User: The target is Stress-induced protein: MVGEQLETMDELLKLQAHLEKYQQIEMNEKDTCDKKELHFIRQEIYRTEVALKMLHEKFEEQTNSVIQSFATEKMISNLG

The starting nanobody, numbered sequentially along its chain, is: QVQLQESGGGLVQPGGSLRLSCAASGSIEHILFIGWYRQPPGKQREWVATIYGAGVQAYADSVKGRFAISRDNAKNTVYLQMNDLKPEDTAVYYCNAESRSSDSWGQGTQVTVSS

Structure prediction before any mutation:
């Protein structure tokens, strides 16, 4: 569980950096590149935004699972 | 470095199915995500689908519901199952892997949908 959570966090950080890179490219090139190249850049932004949303939801699920495991262990130790 | 090898392309009739494979080798332990892109004849390359390390799958609107991306970690291979193929799906399909340090592309595999 914790290992999976850390892997998801690593991927989120990479995707955020990827998003920021492509947003900067779009801003710098929106007036200078042809329509085909701009379409590809915008598609990369869209793909990355969708992935970030989905991975944030996955990270929240993983976090809740870790929290529930800890709460269960604390309850058990308090009975001892 | 990551090396990618695509396979599974071919000629198929409209409504048919194909499964593309992307076998990864080399420094694969640092791959963060693997995706498929395609380049139709005379057009720009466009994104198709991506699978992420957490198991999340994302698709372009034009293929959603018809294509499915999956991964076999034991074989270090990503698959693109393409169903209900249309002439518009005709393209060279490229596999792409992004790692922490590099960005790798395969050689491409031709998919032709024609009656």

Advisor: All structures and binding effects described here come from computation, not measurement.

User: True or false: relative to the starting design, Q57→K in CDR2 is predicted to favor binding.

Advisor: False; predicted binding is essentially unaffected. Neither version is placed reliably on the target, so the added positive charge has no identifiable partner. The start remains the reference, the design each trial builds on and is compared with.

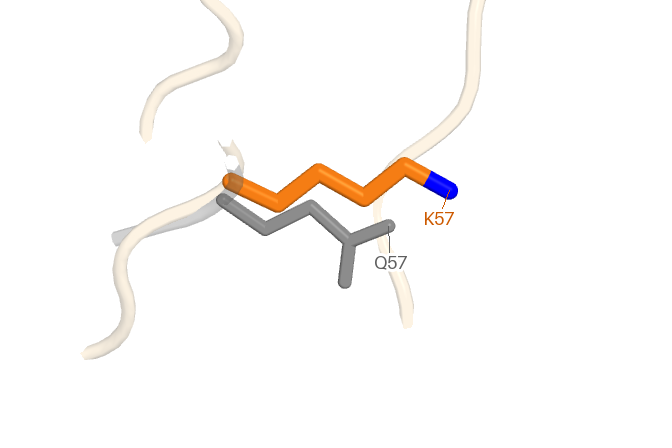
Q57→K has no target residue near enough to draw; close-ups show old side chains in gray, new in orange and target residues in blue. Only one of the repeated predictions is pictured each time, with dashes for its possible hydrogen bonds; the description keeps to bonds found in a majority of the models.

User: Is the nanobody predicted to bind better with T50→Q, also in CDR2?

Advisor: No, worse. Glutamine is longer than threonine, but without a dependable pose for either, contacts cannot explain the decline. The edit is dropped.

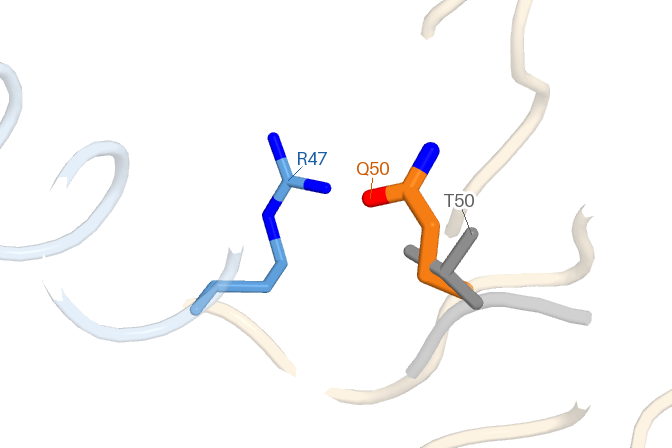
T50→Q is shown with target R47.

User: I'm curious whether E98→H in CDR3 leaves the target bound more firmly in the model.

Advisor: No, less firmly, as modelled. A negative charge gives way to a mostly neutral ring, but both placements are too uncertain to show why that hurts. E98 stays.

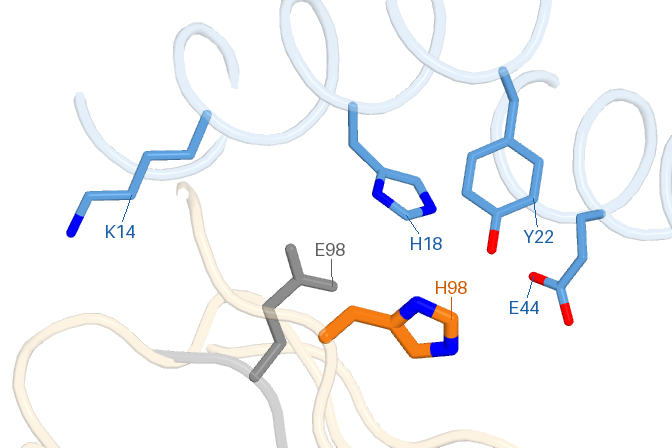
E98→H is shown with target K14, H18, Y22 and E44.

User: Is it correct that the T50→V variant outperforms the reference in predicted binding?

Advisor: Incorrect; it is on par. Valine has nearly threonine's shape without the hydroxyl, and the pose is still unresolved. The reference is unchanged.

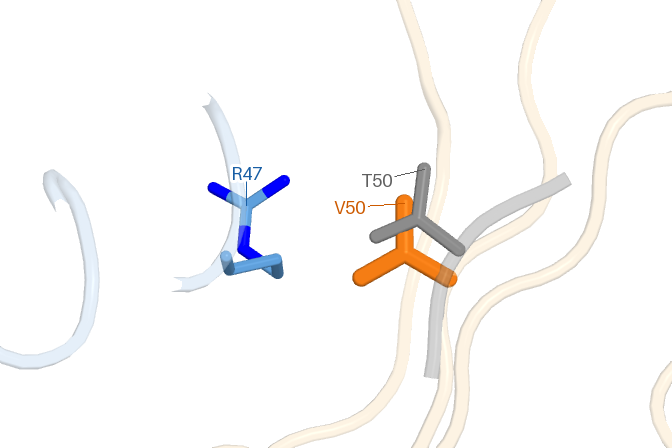
T50→V is shown with target R47.

User: True or false: T50→S would favor binding in the predictions.

Advisor: True, by a large margin. A credible pose emerges, with the binder's S50 just brushing target R47. So light a contact hardly explains the gain. Serine is smaller than threonine, valine or glutamine, so it may leave room for the arginine to settle against the nanobody. This becomes the reference.

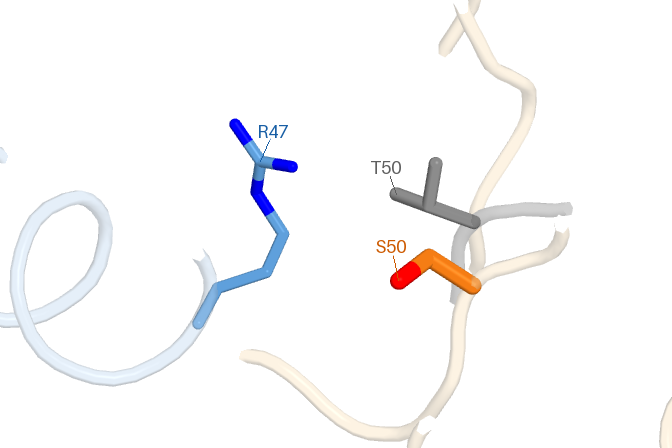
T50→S is shown with target R47.

User: Does predicted binding improve with A54→K in CDR2?

Advisor: Yes, it improves. The alanine's backbone hydrogen-bonds to target K58; the lysine instead forms a salt bridge with target E7 and a backbone hydrogen bond to E11. A positive charge plausibly suits this acidic stretch of helix.

The surroundings shift too. Binder F33 gains packing against target L15 and A51, and S50 rests more fully against R47. Binder Y52 loses its hydrogen bond to R47 and contact with A51, while V56 leaves target K58. The edit joins the reference.

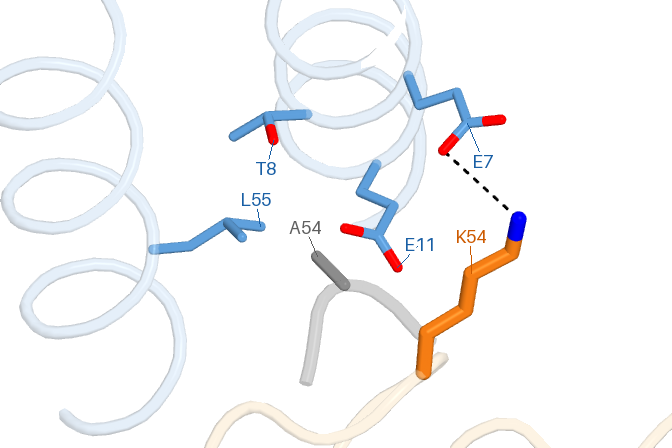
A54→K is shown with target E7, T8, E11 and L55.

User: I'd like to know whether G53→F, next door, gives a firmer predicted hold.

Advisor: No, a far weaker one. The glycine only grazes target E11, yet with phenylalanine the complex has no reliable arrangement. The loop may need glycine's flexibility or lack space for a ring. G53 stays.

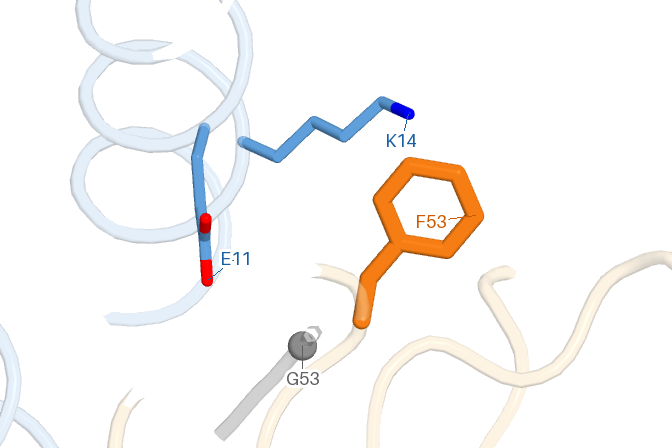
G53→F is shown with target E11 and K14.

User: Is it right that D103→M in CDR3 beats the reference in computed binding?

Advisor: Correct; it outperforms the reference. Aspartate makes only glancing contact with target F40, whereas methionine lies against the ring. A flexible, nonpolar side chain probably suits that aromatic surface better than a charge does. Binder Y37 also gains packing with target E44, though binder N96 loses a hydrogen bond to R47. The edit is carried forward.

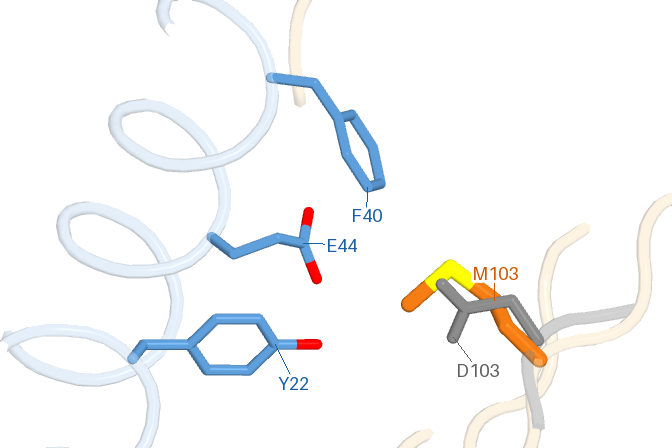
D103→M is shown with target Y22, F40 and E44.

User: True or false: on this updated reference, G53→F is predicted to favor binding.

Advisor: False; it is predicted to disfavor binding strongly. This time there is a pose, with a backbone hydrogen bond from F53 to target E11 replacing glycine's faint contact. Binder K54 and V56 gain packing with target E7 and K58, respectively. But the binder's F33, Y37 and S50 lose theirs with target A51, E44 and R47, suggesting that accommodating the ring unseats the center of the interface. Glycine is retained.

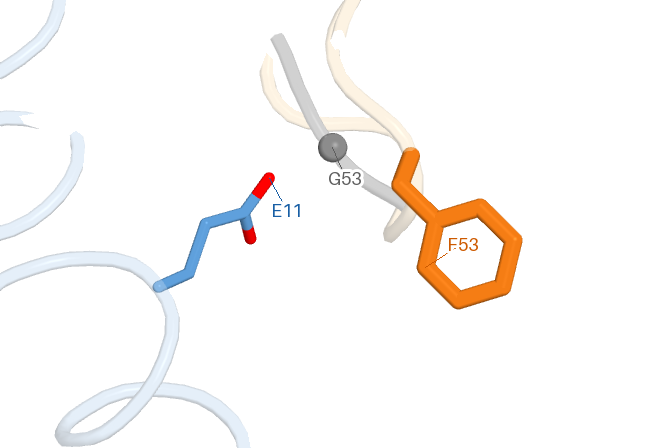
G53→F is shown with target E11.

User: Does the model have the nanobody binding better with A58→V in CDR2?

Advisor: No, worse. Alanine nestles against target V50 and A51, and valine additionally reaches M54. Binder L32 and E98 also gain contact with target H18. However, binder K54 loses its salt bridge to E7 and hydrogen bond to E11, and V56 comes off target M54. The extra bulk seems to displace the loop, so alanine stays.

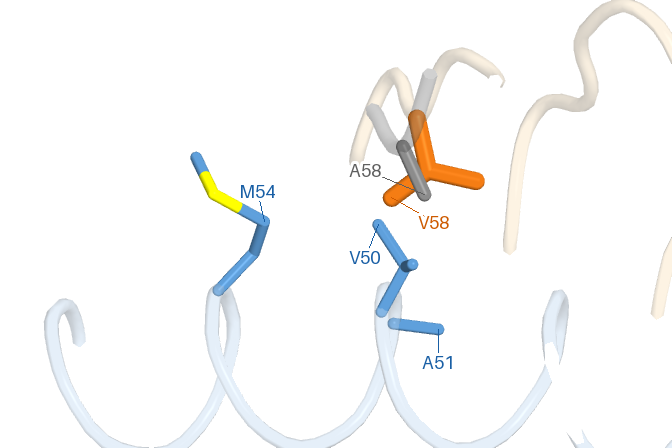
A58→V is shown with target V50, A51 and M54.

User: I wonder whether Y52→W in CDR2 tightens predicted binding.

Advisor: No, the predicted hold is about as firm. Tyrosine hydrogen-bonds to the backbone of target E11 and lies against E11, L15 and L55. Tryptophan also bonds to E11, but rests against K14, L15 and H18. Binder S50 and N96 gain hydrogen bonds to target R47, binder Y37 shifts its packing from E44 to R47, and K54 loses its bond to E11. The exchanges apparently balance, and Y52 is kept.

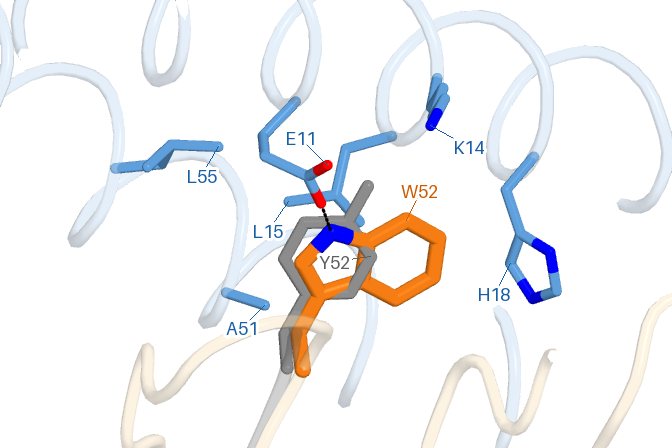
Y52→W is shown with target E11, K14, L15, H18, A51 and L55.

User: Is it correct that L32→G in CDR1 outperforms the reference in predicted binding?

Advisor: Incorrect; the two are comparable. Leucine only skims target H18 and glycine makes no lasting contact, so this side chain seems to contribute little. The reference stands.

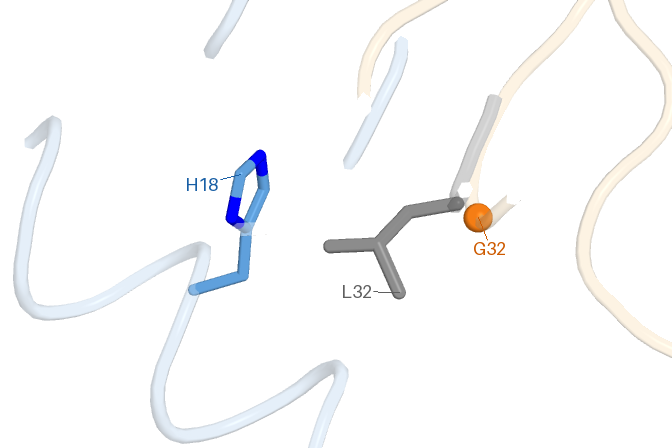
L32→G is shown with target H18.

User: True or false: S50→I would favor computed binding.

Advisor: False; computed binding is much worse. Both residues lie against target R47, but the neighbors rearrange. Binder Y37 trades its hydrogen bond to R47 for packing and loses its packing with E44, while F33 leaves target A51. New hydrogen bonds, from binder Q44 to target H39 and binder N96 to R47, do not compensate. As with the earlier residues larger than serine, crowding is a plausible cause. S50 stays.

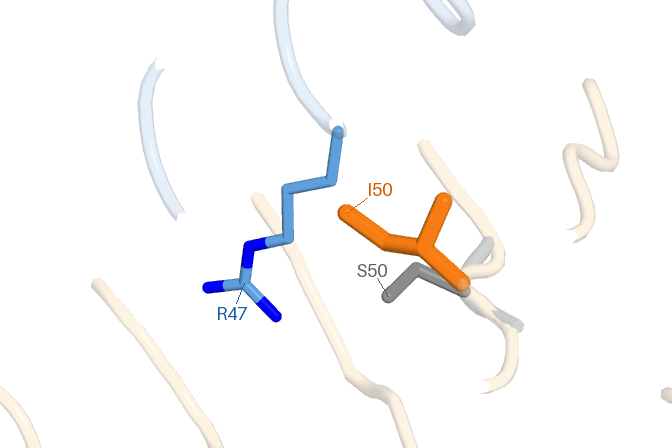
S50→I is shown with target R47.

User: Is binding expected to be better with M103→Y?

Advisor: No, about the same. Tyrosine preserves methionine's contact with target F40, adds packing against E44, and hydrogen-bonds to target Y22 and E44. Those bonds may only repay the cost of shedding water, leaving coverage of F40 as what matters. Methionine remains.

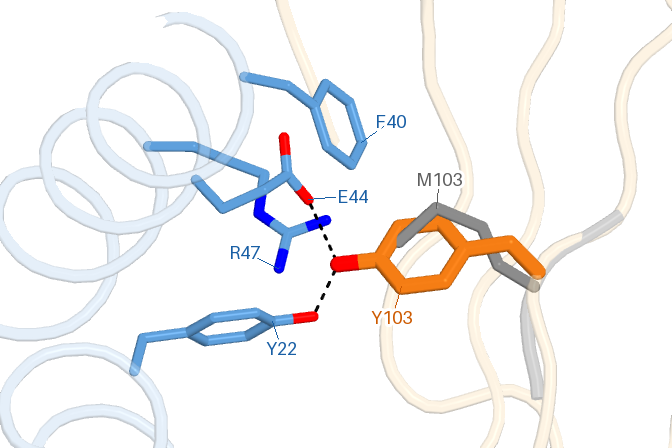
M103→Y is shown with target Y22, F40, E44 and R47.

User: Could you tell me whether Y52→D leaves the target more firmly bound in the model?

Advisor: No, far less firmly, as modelled. The tyrosine's hydrogen bond and its packing with target E11, L15 and L55 disappear, and aspartate puts a negative charge beside E11. Binder K54 also loses its bond to E11, although L32 and E98 gain contact with target H18. Repulsion and lost nonpolar contact probably both contribute. The edit is discarded.

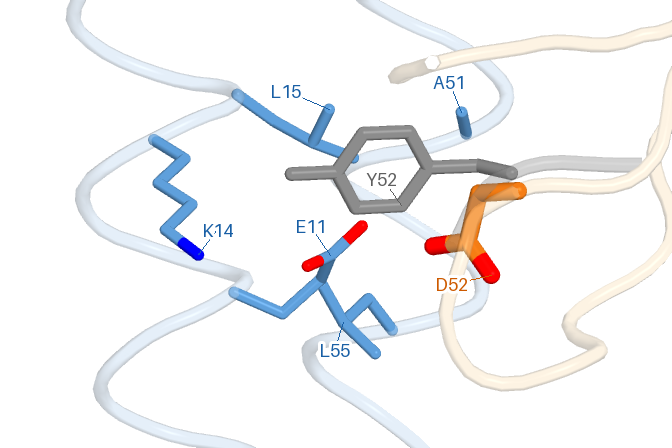
Y52→D is shown with target E11, K14, L15, A51 and L55.

User: Is it fair to say that E98→L surpasses the reference in predicted binding?

Advisor: No; it underperforms greatly. Despite sitting near the like-charged target E44, the glutamate forms a salt bridge with target R47, hydrogen-bonds to H18 and Y22, and leans against Y22. Leucine cannot make those polar bonds, and the pose becomes unreliable. Together with histidine's earlier decline, this suggests that the carboxylate matters. E98 stays.

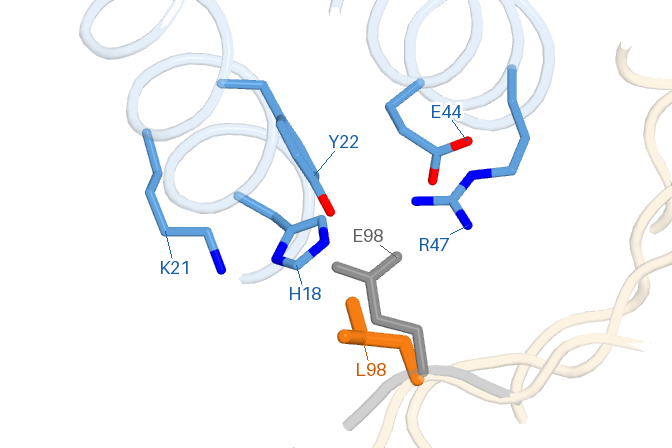
E98→L, overlaid on the reference's pose, is shown with target H18, K21, Y22, E44 and R47.

User: Which design is best overall, and what does this target want?

Advisor: The best combines T50→S, A54→K and D103→M, with a confidently modelled interface and far better predicted binding than the start: QVQLQESGGGLVQPGGSLRLSCAASGSIEHILFIGWYRQPPGKQREWVASIYGKGVQAYADSVKGRFAISRDNAKNTVYLQMNDLKPEDTAVYYCNAESRSSMSWGQGTQVTVSS

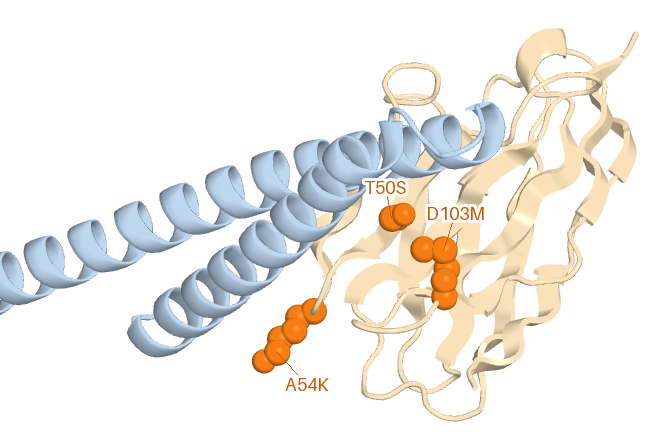
The final complex shows the target in pale blue, the binder in pale orange and the changed side chains as orange spheres.

The predictions favor a binder that surrounds target R47, with a small serine at binder position 50 and glutamate at 98. Binder F33, Y37 and W47 also contact that arginine, though no trial edits them. They favor an aromatic residue at 52 against target L15, lysine at 54 for target E7, and methionine or tyrosine at 103 to cover target F40. The side chain at 32 appears dispensable.

They disfavor added bulk at binder positions 50, 53 and 58, a negative charge at 52 beside target E11, and loss of the carboxylate at 98. Extra contacts at an edited residue bring no predicted benefit when its neighbors lose their grip.